# Reading a nanobody's interface with HPr

The target is the phosphocarrier protein HPr from Secundilactobacillus.

Target sequence: MVSTTVKVIASEGLTGDKVNQLTNELAKYDFTITLAYNGTKTNANSSLGVMSLGVPSGAEIEIGVEGTTEQLESAVQTLIDHQVVAKL

Starting nanobody, numbered sequentially along the chain: ELQLVESGGGLVQAGGSLTVSCAASGFTSSTFVMGWSRQAPGKERELVAAISSGGRTGYADTVKGRFTISRDNAKNTLYLQMNSLKPEDTAMYYCAADDPIIVGGKVRYREYWGQGTQVTVSG

The predicted pose of the binder on its target:
Amino acid sequence: MVSTTVKVIASEGLTGDKVNQLTNELAKYDFTITLAYNGTKTNANSSLGVMSLGVPSGAEIEIGVEGTTEQLESAVQTLIDHQVVAKL
Amino acid sequence: ELQLVESGGGLVQAGGSLTVSCAASGFTSSTFVMGWSRQAPGKERELVAAISSGGRTGYADTVKGRFTISRDNAKNTLYLQMNSLKPEDTAMYYCAADDPIIVGGKVRYREYWGQGTQVTVSG
Repeated sequence: MVSTTVKVIASEGLTGDKVNQLTNELAKYDFTITLAYNGTKTNANSSLGVMSLGVPSGAEIEIGVEGTTEQLESAVQTLIDHQVVAKL
Repeated sequence: ELQLVESGGGLVQAGGSLTVSCAASGFTSSTFVMGWSRQAPGKERELVAAISSGGRTGYADTVKGRFTISRDNAKNTLYLQMNSLKPEDTAMYYCAADDPIIVGGKVRYREYWGQGTQVTVSG
């Protein structure tokens, strides 16, 4: 498991339509991706799980993958490209 | 087998309040996440609110401050308290649950829905 911390820049946080966008884009990967916030972790494949984290805009979250650093970088870049997160 | 049965829908005036409920049965795990989605005529289904087994919640921006999701784990019942209702909230409201399962050594989520309960906001 490798992970990194990023900042949520989506104006609504990780809620509503951004949750669907996040899960749809990350579902294209064939490796396990996790999101963590305030001591709670969920798989990025679960839209209900991600929404339930209640992440507001500006919050820091941890993105993790069961895989390589290159796979982690790809997942992070996907979220950056969709203006969901930014690197710290 | 997991079954979700919604109730409590109806006709309400704009500005009014309504609580919808979801009775869940047949669960094999207490760790699943539950939530509400809705579908208005001519629109795609959208997630409205979600609550984890530990009680953490998240809401769509369109309902924040007006809707409250809660669950009673002892009764396996999910609630959505809807206040300050607007005509735009008119939709079929569906209870949803994700239940983790193992497929090919990976955690996958089996998503379940009920048949829905209609909420109509007049005015």

All structures here, and all verdicts on how a mutation affects binding, are computed rather than measured.

## CDR3 at the margin of the interface

What does the extra carbon of V107I do in the binder's CDR3?

Result: The predicted effect is neutral. Val107 grazes target Asn45, while Ile107 grazes target Asn43 instead. One marginal contact replaces another, and the starting design stays.

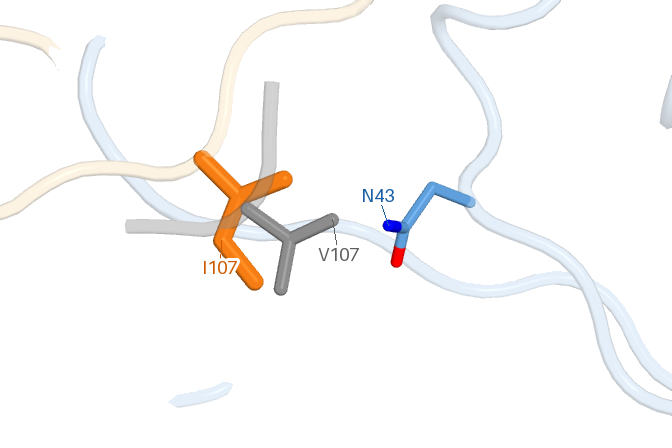
V107I beside target Asn43, with the old side chain in gray, the new one in orange and the target in blue. Each close-up shows one of several predicted models, with close polar atoms joined by dashes; a bond that most other predictions lack is treated as absent in the text.

How does A96L, a larger step in size at the base of CDR3, compare?

Result: It ties with the starting design in silico and is not kept. Ala96 only just reaches target Leu48, whereas Leu96 rests against it. Added hydrophobic contact does not automatically improve a design.

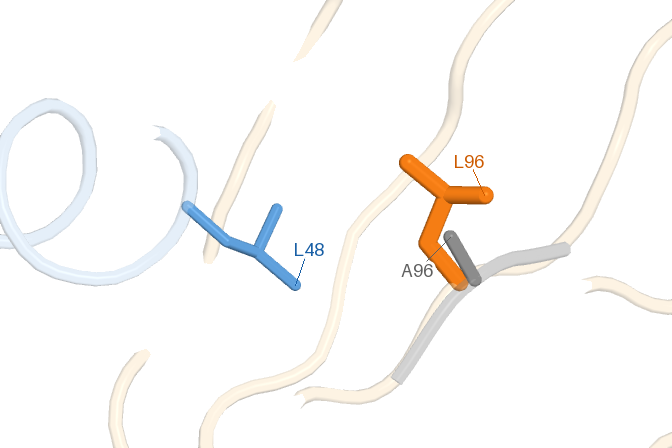
A96L with target Leu48.

## CDR2 and CDR1 facing target Leu48 to Gly54

What follows from pairing two conservative CDR2 mutations, I51L and S52T?

Result: The pair underperforms in silico and is dropped. Binder Ile51 and Ser52 each skim the target's Ser52, but the variant cannot be placed reliably on HPr. Altered branching may disturb the shape of CDR2, though this round cannot assign blame to either mutation.

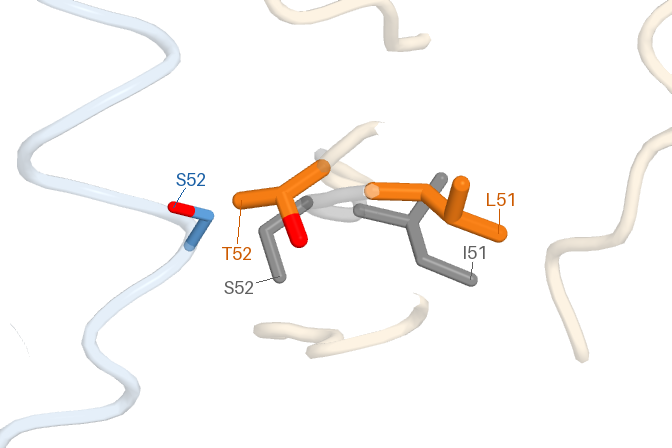
I51L and S52T near the target's Ser52.

What happens when A50I turns a CDR2 methyl group into a branched side chain?

Result: The predicted effect is strongly negative, so alanine stays. Ala50 nestles against Leu48, Met51 and Ser52 on a target helix, and with isoleucine no dependable binding geometry emerges. The likely reason is that alanine already fills the available space.

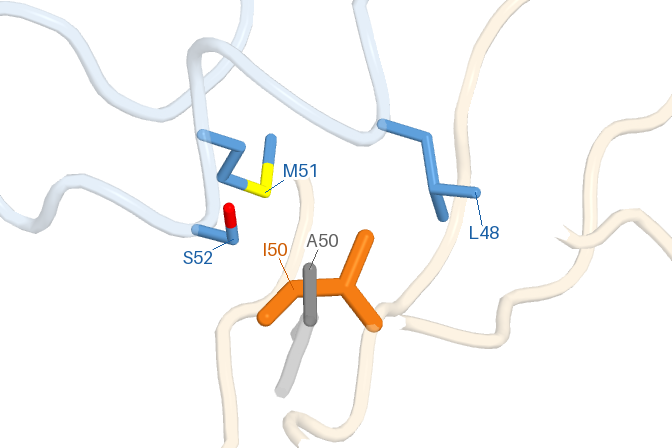
A50I among target Leu48, Met51 and Ser52.

And G35M, which gives a CDR1 glycine a long side chain?

Result: This variant underperforms by a wide margin in silico and is discarded. Gly35 lies just within reach of target Leu48, and with Met35 the modelled arrangement becomes uncertain. Having no side chain here probably leaves room for that leucine.

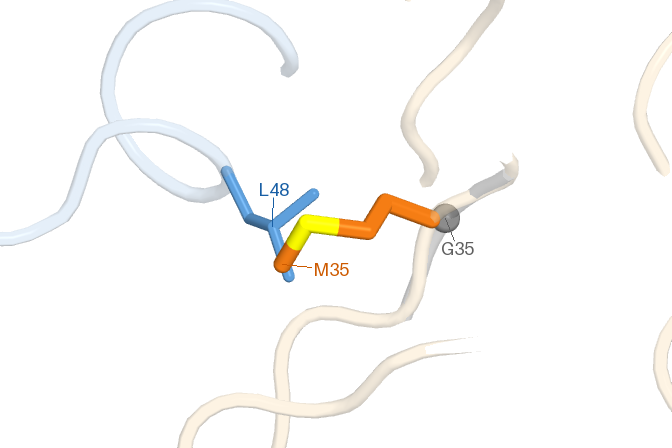
G35M with target Leu48, the variant superimposed on the earlier design's pose.

What comes of T57V, which trades a hydroxyl for a methyl in CDR2?

Result: Predicted binding is essentially unchanged, and threonine remains. Thr57 brushes target Met51, Ser52 and Gly54, while Val57 retains the faint contacts with Ser52 and Gly54. The hydroxyl appears to contribute little.

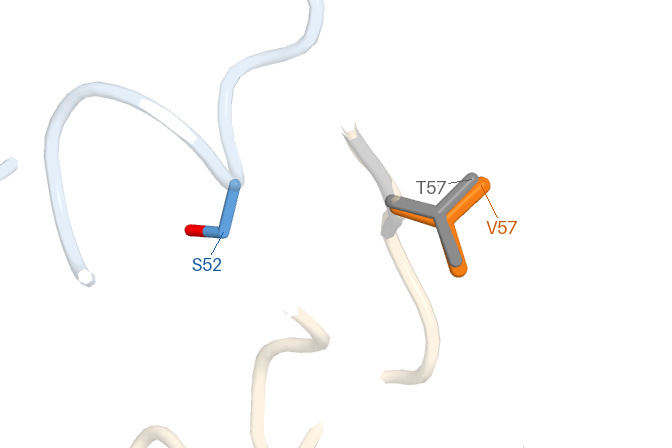
T57V beside target Ser52.

## Binder position 107 and target Asn43

How does leucine fare at CDR3 position 107, in V107L?

Result: The predicted effect is again neutral, so valine stays. Like isoleucine, leucine exchanges a glancing contact with target Asn45 for one with Asn43. These polar neighbours seem indifferent to which of the three aliphatic side chains they meet.

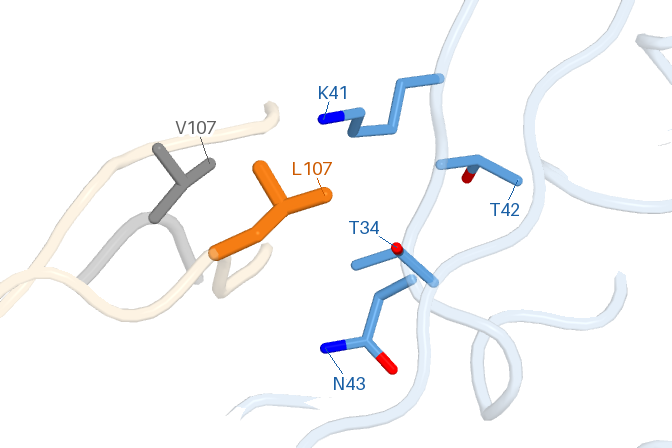
V107L with target Thr34, Lys41, Thr42 and Asn43, the old binder superimposed on the new pose.

## Around target Ser46, Ser47 and Leu48

What does an aromatic ring do in CDR1, through M34F?

Result: The variant runs level with the starting design in silico and is set aside. Both Met34 and Phe34 make only slight contact with target Leu48. Elsewhere, binder Arg56 gives up its hydrogen bond and packing with target Thr40 and settles against Leu53, with no evident net cost.

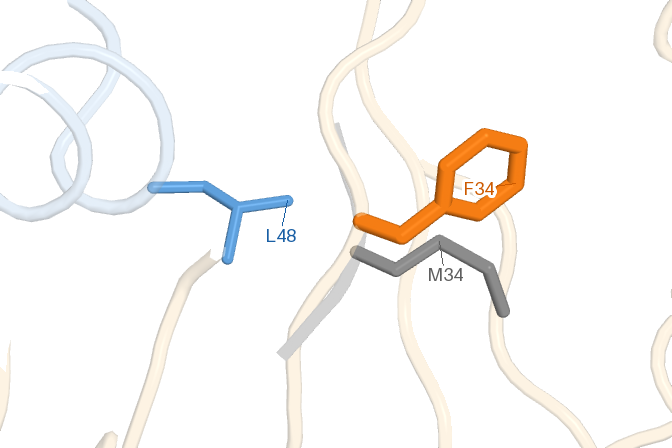
M34F near target Leu48.

Suppose E111M replaces a charged CDR3 side chain with a hydrophobic one: what then?

Result: It outperforms the starting design in silico and becomes the best design so far. Glu111 has no persistent target contact, but Met111 lies against target Leu48, plausibly helping to shield it from water. Binder Asp98 also gains a hydrogen bond to the Leu48 backbone, while binder Arg56 loses its bond to the backbone of target Asn38.

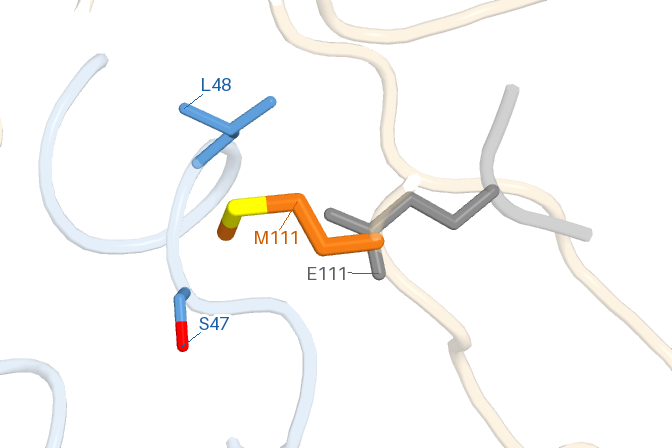
E111M with target Ser47 and Leu48.

With Met111 in place, what is the effect of D98S in CDR3?

Result: The predicted effect is negative, and aspartate is retained. Asp98 hydrogen-bonds to target Ser46 and the backbone of Ser47 and Leu48, and also presses against Leu48. Ser98 merely grazes Ser46 and Leu48. A carboxylate suits the exposed backbone NH groups at the start of a helix, and serine probably lacks the reach and charge to substitute.

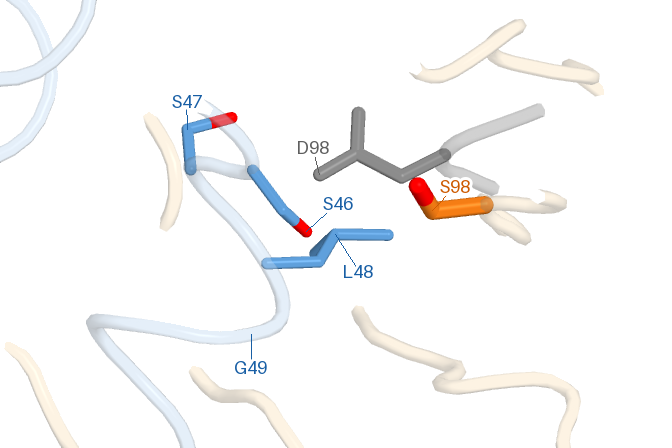
D98S beside target Ser46, Ser47, Leu48 and Gly49.

## CDR2 and the periphery of the site

What do S52N in CDR2 and D99V in CDR3 do together?

Result: Their predicted effect is positive, and both join E111M in the best design so far. Binder Asn52 keeps serine's light touch on target Ser52 and adds one on Thr40. Neither Asp99 nor Val99 contacts HPr consistently. Binder Arg56 gains hydrogen bonds to the backbone of target Tyr37 and Asn38, which suggests an indirect benefit, but neither mutation can be credited alone.

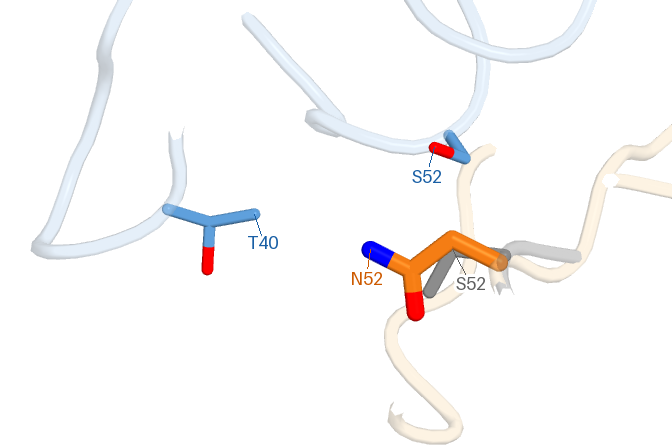
S52N with target Thr40 and Ser52.

How about F32H, a smaller, more polar ring in CDR1?

Result: Predicted binding holds steady, and phenylalanine stays. Neither Phe32 nor His32 maintains contact with the target, which fits the lack of preference.

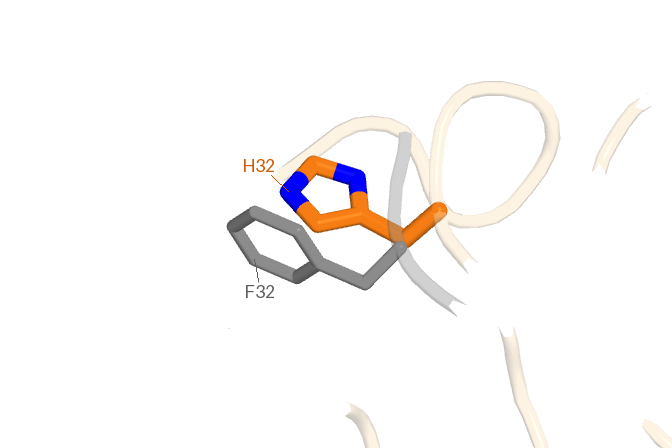
F32H, with no target residue close enough to be drawn.

## Side chains facing the target's Leu48 helix

What if M111V makes this CDR3 side chain short and branched?

Result: Valine underperforms methionine in silico and is not adopted. The packing against target Leu48 gives way to a faint touch on Ser47, and binder Asp98 loses its hydrogen bonds to the Ser47 and Leu48 backbone. Taken with glutamate, this suggests that position 111 needs both length and hydrophobicity.

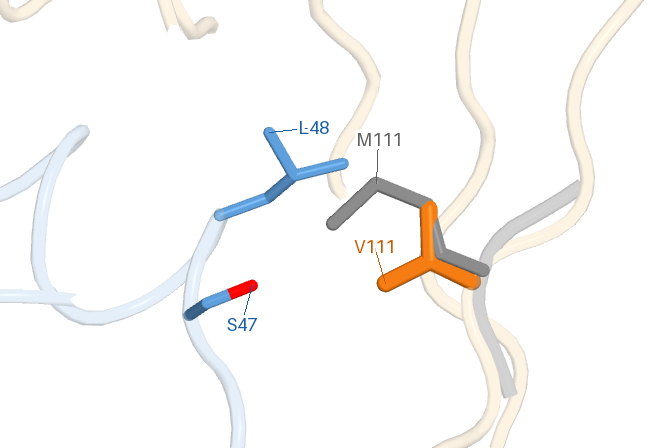
M111V with target Ser47 and Leu48.

How does the binder respond when A50L enlarges a CDR2 side chain and D98G removes one from CDR3?

Result: The predicted effect is sharply negative, and neither is kept. Before the change, Ala50 fits against target Leu48, Met51 and Ser52, and Asp98 bonds to target Ser46, Ser47 and Leu48. Afterwards, no trustworthy model of the complex is obtained. Crowding and lost hydrogen bonds would both agree with earlier rounds, but their shares cannot be separated.

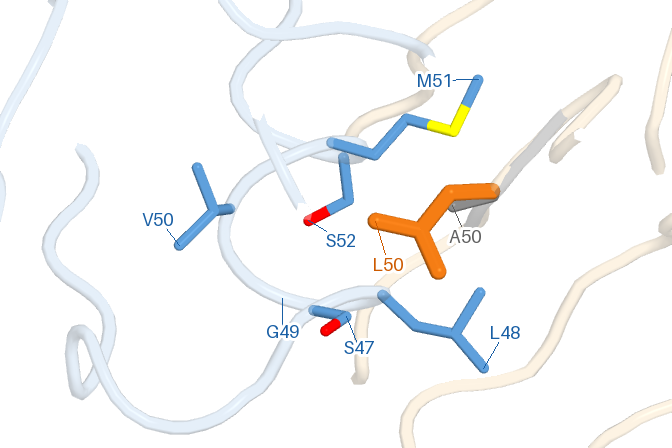
A50L with target Ser47 through Ser52, the variant superimposed on the earlier design's pose.

## CDR3 near target Asp30

What does removing a positive charge from CDR3 with K106Q do?

Result: The variant matches the best design so far in silico, and lysine remains. Lys106 leans on target Asp30 and hydrogen-bonds to its backbone. Gln106 preserves these contacts, adds hydrogen bonds to target Thr32 and rests on Phe31, while binder Arg56 picks up packing with target Tyr37. The contacts do not explain why this richer network brings no gain.

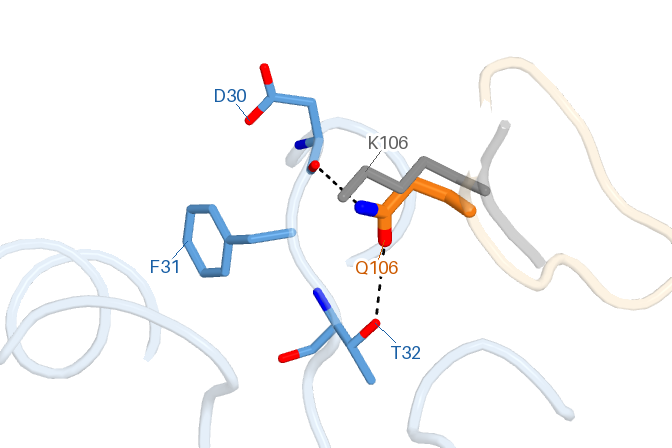
K106Q with target Asp30, Phe31 and Thr32.

## Along CDR1

What happens when S29F replaces a small polar residue in CDR1 with an aromatic one?

Result: It outperforms the best design so far in silico and is carried forward. Neither Ser29 nor Phe29 has a lasting contact with HPr, so the contacts offer no explanation. An effect on loop shape is possible but unproven.

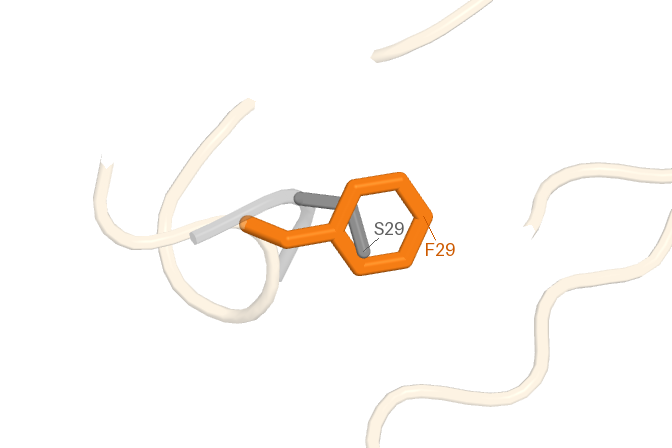
S29F, with no target residue near enough to appear.

And how does V33L, a slightly longer side chain in CDR1, fare?

Result: The predicted effect is negligible, so valine is kept. Val33 sits against target Leu48 and Gly49, whereas Leu33 holds only Gly49. Binder Leu47, in the framework, gains contact with target Leu48 and may compensate.

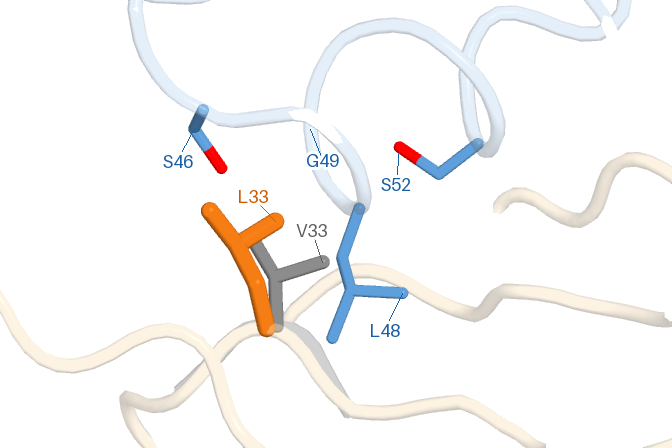
V33L with target Ser46, Leu48, Gly49 and Ser52.

## The whole interface

The best design overall carries S29F, S52N, D99V and E111M, and it far outperforms the starting nanobody in silico.

Final sequence: ELQLVESGGGLVQAGGSLTVSCAASGFTFSTFVMGWSRQAPGKERELVAAINSGGRTGYADTVKGRFTISRDNAKNTLYLQMNSLKPEDTAMYYCAADVPIIVGGKVRYRMYWGQGTQVTVSG

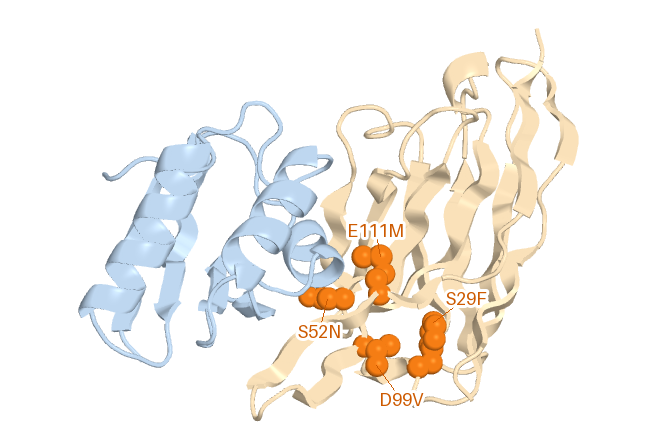
The final complex, with the target in pale blue, the binder in pale orange and the side chains that differ from the start as orange spheres.

What, then, does HPr want from a binder? The predictions favor a close fit around the target helix bearing Leu48, Met51 and Ser52. On the binder, that means a small alanine at 50, an aliphatic residue such as valine or leucine at 33, and a long hydrophobic methionine at 111. Aspartate at 98 supplies the polar anchor, bonding to target Ser46 and the backbone of Ser47 and Leu48.

Around this core, binder Leu47 meets target Met51, and binder Tyr109 lies over target Asn43, Asn45 and Ser46. Binder Arg56 hydrogen-bonds to target Asn38 and Thr40, and binder Arg108 to the backbone of target Ala27 and Tyr29, though no round tests alternatives at these positions. Lysine or glutamine at 106 serves about equally against target Asp30. The predictions also favor binder Phe29, and Asn52 together with Val99, for less clear reasons.

They argue against bulk at binder positions 35 and 50, shorter side chains at 98 and 111, and the I51L and S52T pair. Extra contacts alone, as at 96 and 106, are no guarantee of better predicted binding.